Student: The target is a carrier domain-containing protein: MTKQELEAVLAEALRRIAPDVDVAEIDGDGDLRQEFDIDSIDFLNLITALGKRFSLPIPEEDYPRLRSFAAIVDYLGEKVV

The starting antibody Fv is: VH: QVQLQESGPGLVKPSETLSLTCTVSGFDMEFIGWHWVRQAPGKGLEWLGVIYENGLITYNTPFTSRLTISVDTSKNQFSLKLSSVTAADTAVYYCARKVPGQGPHWGQGTLVTVSS VL: EIVLTQSPDFQSVTPKEKVTITCRASQSLSSWLHWYQQKPDQSPKLLIKHGSKLQSGIPSRFSGSGSGTDFTLTINSLEAEDAATYYCQQIYSDPLTFGQGTKLEIK

Backbone model:
């Protein structure tokens, strides 16, 4: 996976949770829940969808690493098959 | 098993347009990214461009004025057109597709010779 | 554009020896770098993902290390079948770029 491939996947998954997301204006280091006004349930749905797509178990102990767009991309780059 | 196969004319005249198609066999119609890469005889690998699943396309800088990449999702085809070719465009052309949960799949490559 | 410089360009090696190939990037990639193997008349084959992750089906004698600007591919006990050209590829940002290649031959 290239970094931009993962960015494209994450942006689409985020848009399904928050349809008004403008991909060009995502703050990569910003807290996703604050930036897009999504709740804990939406966040869990996002992480679950990513895990299913990549057949990747994402343990709850890793959730603190998954707060920003850039952090999720780095995590997926490290973990995906 | 997904297989990729490049196809197109093996010989192209200078100043004309090189056209290639990458066709996918099997049932897997999904992609995260689809890339074109080429290799001139005896030389290294040169990345040409990509289309992402969200529709964004990026070309390598020297090719931005000559290269067009497109996808036809109904035929599961990925295409390349390179205009105004010269002998320097003689190369083996590869397509490569990234799908979820698998390593990238490379086609076998097809040689295109640019010659009068 | 991110330039990748491999070292050496060419190496003739004895079977069973340890081989080290380096890739230096013109800017930090974090760990966004792949290693490929290419044998004559074949497509490139992915060996190492994201700096250090071994691709499924690749022998464990291959390993990758490094991050930032300096990356290393190691073959711990060279086999005759490992004679090939090896490329690093930065996967950090478009346009994606390859190193110039390192050709390994068997003595």

Where do they meet?

Tutor: Mainly at the target's two ends, Met1 to Val9 and Val73 to Val81, and around Arg53 and Phe54. The structures are predicted, and every binding outcome is computed from them rather than measured. Numbering runs sequentially along each chain. Antibody residues are marked heavy or light, and the rest are the target's.

Student: With the start as the current lead, what does heavy Glu53 to Asp do?

Tutor: Predicted affinity is much lower. This CDR-H2 glutamate rests against Val9 and forms a salt bridge with Arg53. Aspartate may be too short in this arrangement, but the mutant cannot be placed reliably.

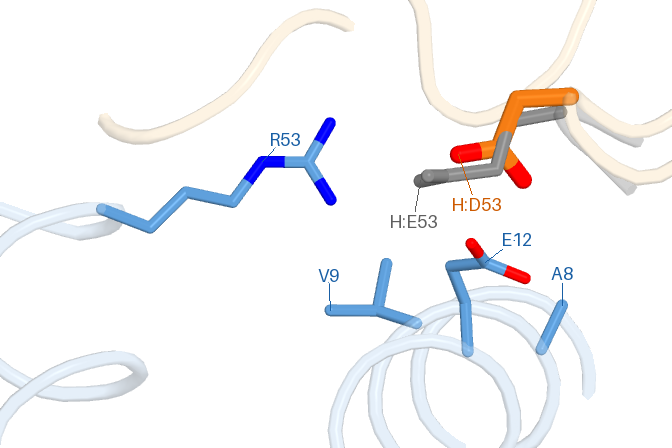
Heavy Glu53 (gray) to Asp (orange), overlaid on the earlier pose, with target Val9 and Arg53 in blue. In every panel, a dashed line is a polar contact in that particular model; the text counts only contacts that most of the models share.

Student: And light His50 to Tyr?

Tutor: It lowers predicted affinity. The CDR-L2 histidine lies against Gly77 and Glu78. A larger ring might crowd that helix, though the mutant's pose is uncertain.

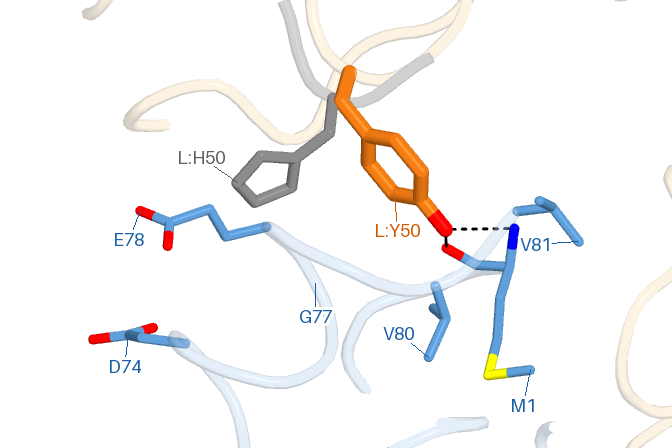
Light His50 to Tyr, near target Gly77 and Glu78.

Student: What about heavy Asn54 to Asp?

Tutor: Predicted affinity is far lower. The asparagine only grazes Ala8, and no dependable pose emerges, so the contacts leave this unexplained.

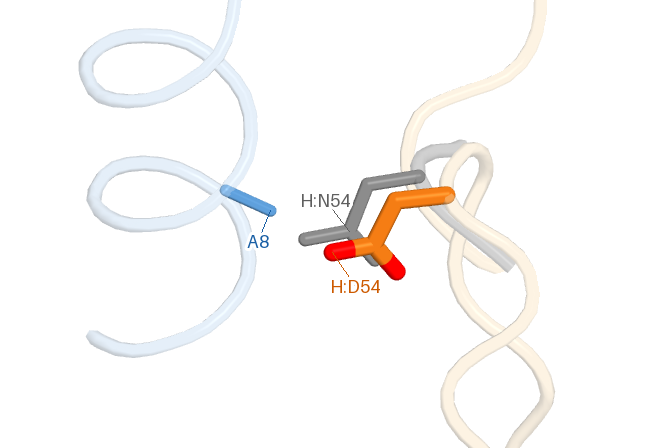
Heavy Asn54 to Asp, overlaid on the earlier pose beside target Ala8.

Student: Heavy Ile32 to Leu, together with light Lys53 to Gly?

Tutor: The pair has lower predicted affinity. Heavy Ile32, in CDR-H1, nestles among Met1, Glu5, Val9 and Phe54, while leucine keeps only Met1. Glycine gives up the lysine's faint contact with Glu78 through Val80. Either replacement could be responsible.

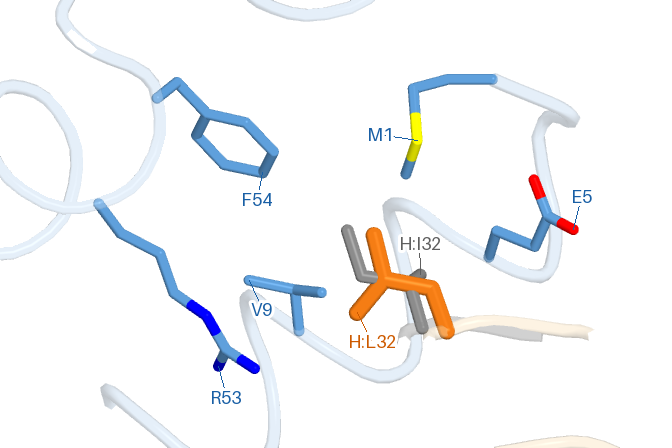
Heavy Ile32 to Leu, with target Met1, Glu5, Val9 and Phe54.

Student: Heavy Gly101 to Phe, with light His50 to Leu?

Tutor: Predicted affinity comes out lower. Leucine keeps the histidine's contacts, and the CDR-H3 phenylalanine reaches Leu56 and Pro57, bonding to Lys79 through the backbone. But the pose shifts, and heavy Glu30 loses its salt bridge to Arg53, so the new packing may not repay the disruption.

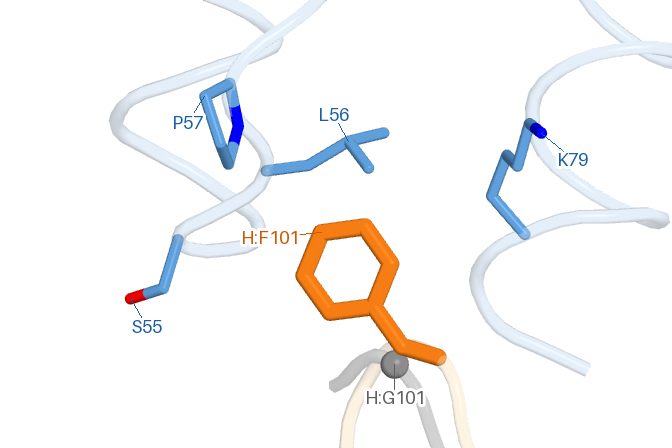
Heavy Gly101 to Phe near target Leu56 and Pro57, with the old binder overlaid on the new pose.

Student: Suppose heavy Glu53 to Asp comes with heavy Lys98 to Glu?

Tutor: Predicted affinity is higher, and this mutant becomes the current lead. Heavy Lys98, in CDR-H3, touches Met1 and Glu5 and hydrogen-bonds to Val81's backbone. In a shifted pose, glutamate bonds to Met1's backbone instead, perhaps suiting the positive amino terminus. Heavy Asp53 keeps the Arg53 salt bridge, while heavy Glu30 trades Arg53 for Ser55. Since the aspartate alone does badly, heavy Glu98 appears to make the difference in this pairing.

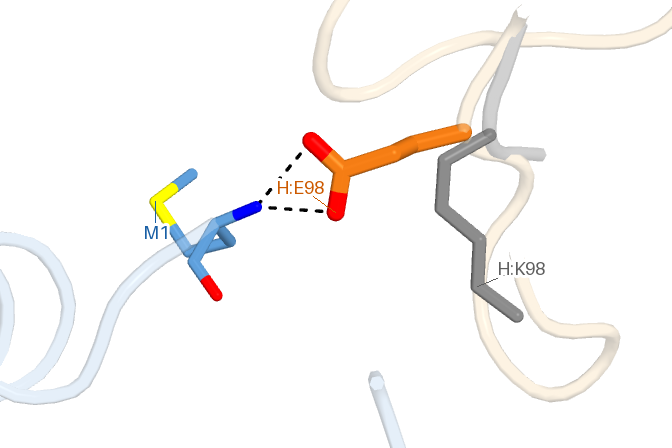
Heavy Lys98 to Glu beside target Met1, with the old binder overlaid on the new pose.

Student: How does light Trp32 to Glu fare?

Tutor: Its predicted affinity is much lower. The CDR-L1 tryptophan spans Thr2, Lys3, Leu6, Val73 and Gly77, linking both ends of the target. Glutamate probably cannot replace that broad surface, and the mutant has no trustworthy pose.

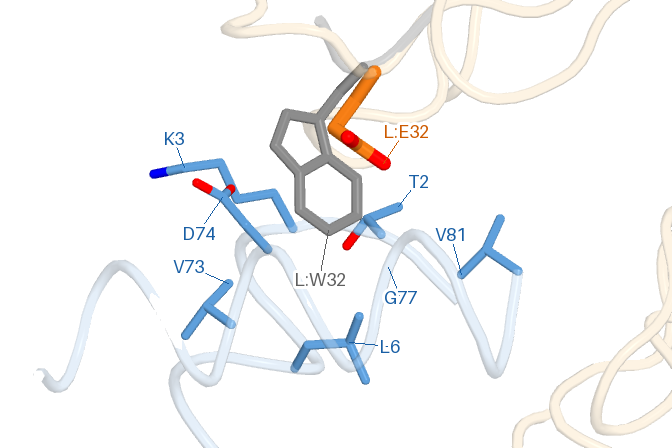
Light Trp32 to Glu, overlaid on the earlier pose, with target Lys3, Leu6 and Val73.

Student: Heavy Glu98 to Ile?

Tutor: That gives lower predicted affinity. Isoleucine settles against Val80, but its side chain cannot hydrogen-bond to Met1, which suggests the polar contact matters.

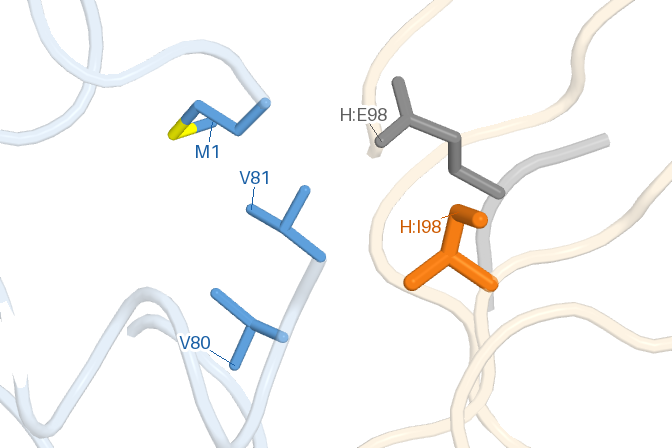
Heavy Glu98 to Ile, with target Met1, Val80 and Val81.

Student: And heavy Gly101 to Glu?

Tutor: Predicted affinity is lower. In the current lead, glycine makes backbone hydrogen bonds with Lys79 and Val80. Glutamate reaches Leu56 but loses the Val80 bond, and heavy Pro100 leaves Phe54. As with phenylalanine, a side chain here may hinder the loop's close approach.

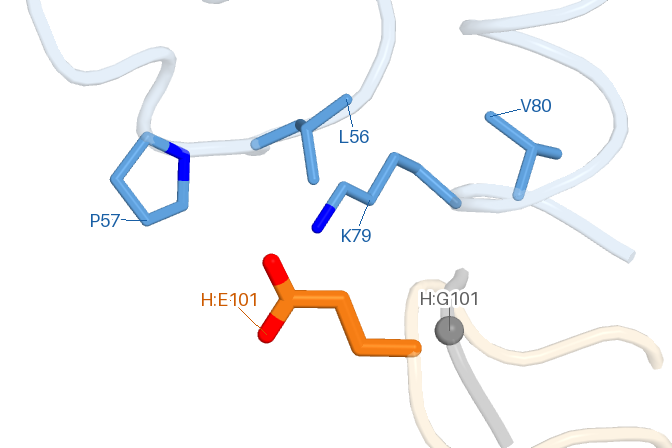
Heavy Gly101 to Glu, with target Leu56, Lys79 and Val80.

Student: What happens with light Tyr92 to Glu?

Tutor: Predicted affinity is about the same, so tyrosine stays. At this CDR-L3 position, both residues lean on Lys3 and bond backbone to backbone with Lys3 and Gln4, which needs no aromatic ring.

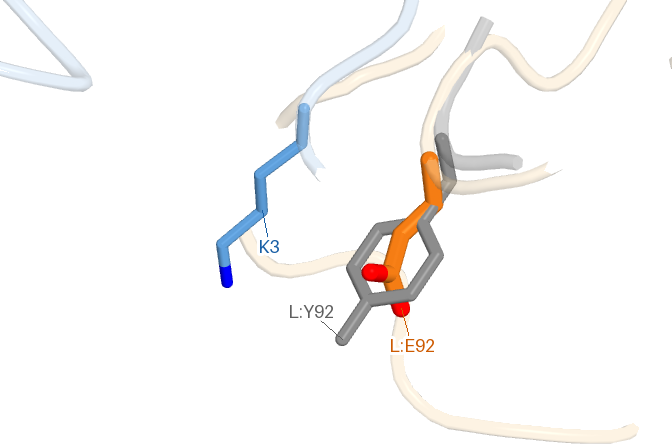
Light Tyr92 to Glu, beside target Lys3.

Student: Next door, light Ile91 to Gln?

Tutor: It leaves predicted affinity essentially unchanged and is not kept. The backbone bond to Lys3 persists, and glutamine adds a hydrogen bond to Met1 and packing with Met1 and Thr2. Losses elsewhere, including light Trp32 against Val73, may offset that.

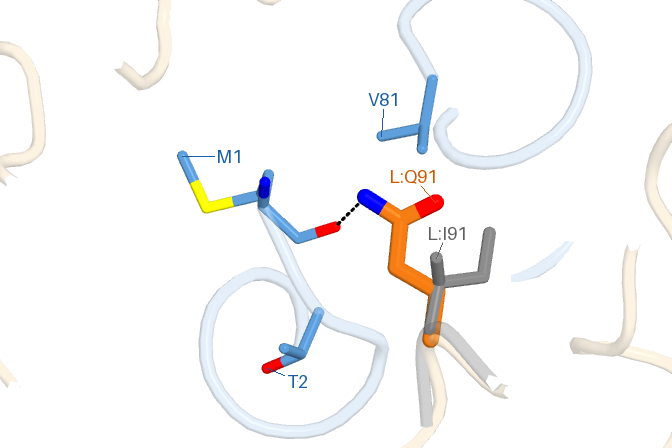
Light Ile91 to Gln, with target Met1 and Thr2.

Student: Light Asp94 to Leu?

Tutor: Higher predicted affinity makes this the current lead. The CDR-L3 aspartate sits near Glu5, another negative charge. Leucine fits against Thr2 and Glu5, and heavy Tyr52 gains a hydrogen bond to Glu5. Exchanging repulsion for packing is the likely benefit.

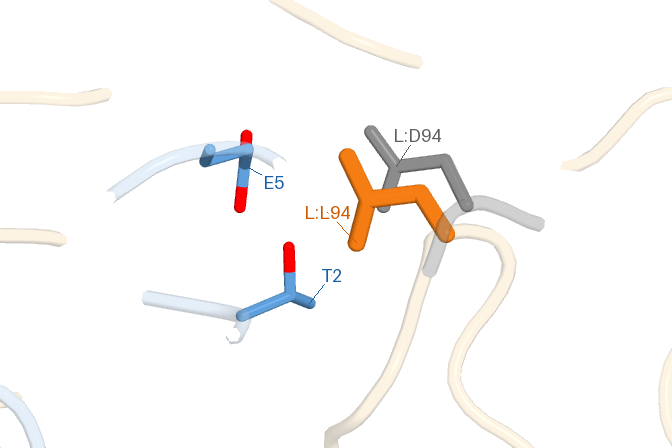
Light Asp94 to Leu, with target Thr2 and Glu5.

Student: What about light Tyr92 to Ala plus light Leu96 to Phe?

Tutor: Predicted affinity is far lower. Alanine keeps the backbone bonds but loses the packing against Lys3 and Gln4, while phenylalanine presses on Thr2, which leucine only brushes. Lost surface, added bulk or both could explain it.

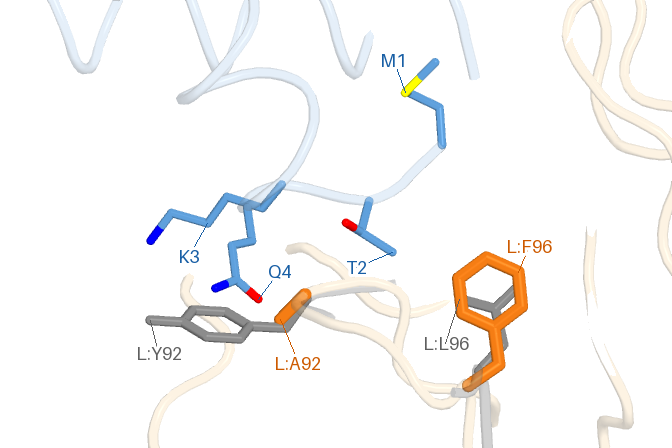
Light Tyr92 to Ala and light Leu96 to Phe, with target Thr2, Lys3 and Gln4.

Student: Light His34 to Val?

Tutor: Predicted affinity is higher, and the replacement joins the current lead. The CDR-L1 histidine scarcely reaches Val81 and valine has no stable target contact, so the effect is probably indirect. Heavy Gly101 bonds to Val80 in place of Lys79, and light Lys49 gains a bond to Glu78's backbone.

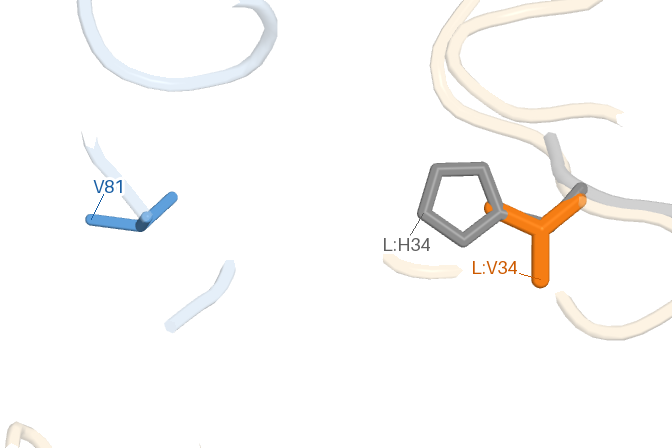
Light His34 to Val, near target Val81.

Student: And light Trp32 to Tyr?

Tutor: This mutant has lower predicted affinity. Tyrosine still covers Lys3 and Gly77, but loses Thr2, Leu6, Val73 and the hydrogen bond tryptophan now makes with Asp74. A single aromatic ring seems too small.

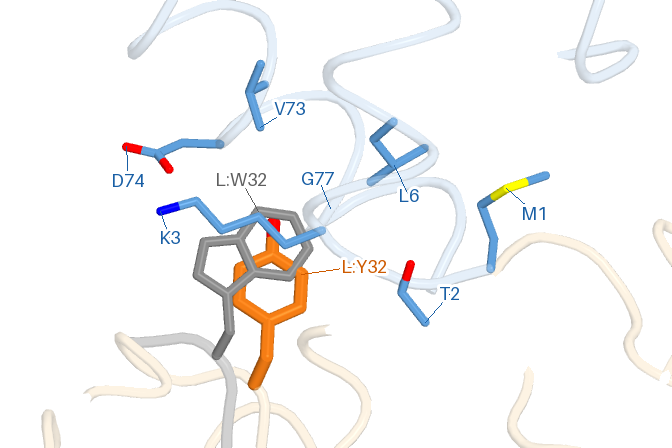
Light Trp32 to Tyr, with target Lys3, Leu6, Val73, Asp74 and Gly77.

Student: Heavy Val99 to Thr?

Tutor: Predicted affinity is lower. Both residues only skim Val80, so direct contact does not explain it. Heavy Ile32 loses Phe54 and Val81, hinting that a polar group here disturbs the neighboring loops.

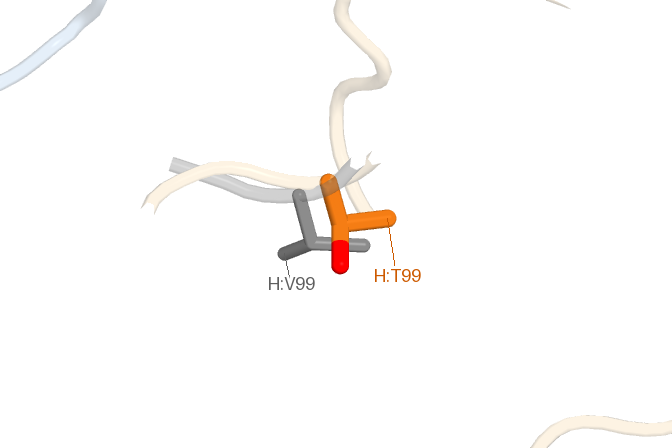
Heavy Val99 to Thr, with no target residue close enough to draw.

Student: Which design ranks highest overall?

Tutor: The one carrying heavy Asp53, heavy Glu98, light Val34 and light Leu94. Its predicted affinity is much higher than the start's, and its interface is modelled with confidence: VH: QVQLQESGPGLVKPSETLSLTCTVSGFDMEFIGWHWVRQAPGKGLEWLGVIYDNGLITYNTPFTSRLTISVDTSKNQFSLKLSSVTAADTAVYYCAREVPGQGPHWGQGTLVTVSS VL: EIVLTQSPDFQSVTPKEKVTITCRASQSLSSWLVWYQQKPDQSPKLLIKHGSKLQSGIPSRFSGSGSGTDFTLTINSLEAEDAATYYCQQIYSLPLTFGQGTKLEIK

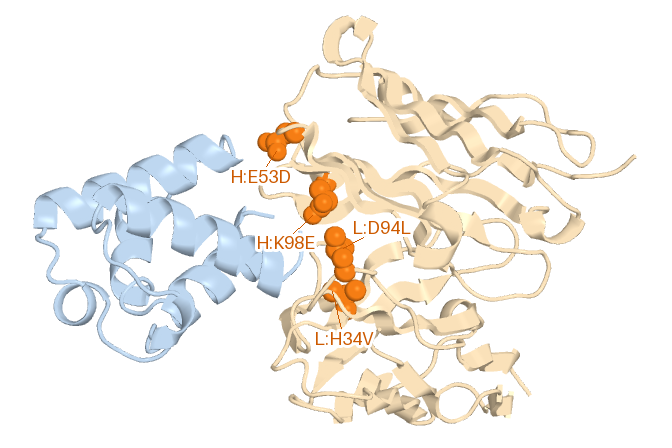
The final complex, with the target pale blue, the binder pale orange and side chains that differ from the start as orange spheres.

Student: So what does this target want from a binder?

Tutor: The predictions favor tryptophan at light 32 to span the target's two ends, and nonpolar packing from heavy Ile32 and heavy Pro100 around Phe54. They favor an acid at heavy 98 for Met1's backbone, accompanied by heavy Asp53 facing Arg53. Near Glu5, they prefer light Leu94's uncharged surface alongside heavy Tyr52's hydrogen bond. Glycine suits heavy 101, valine suits light 34 and heavy 99, and light 92 accepts tyrosine or glutamate, both long enough to lie along Lys3.

They disfavor an acid at light 94 or heavy 54, a smaller residue at light 32, tyrosine at light 50, bulk at heavy 101, and shortening heavy Glu53 while heavy Lys98 remains.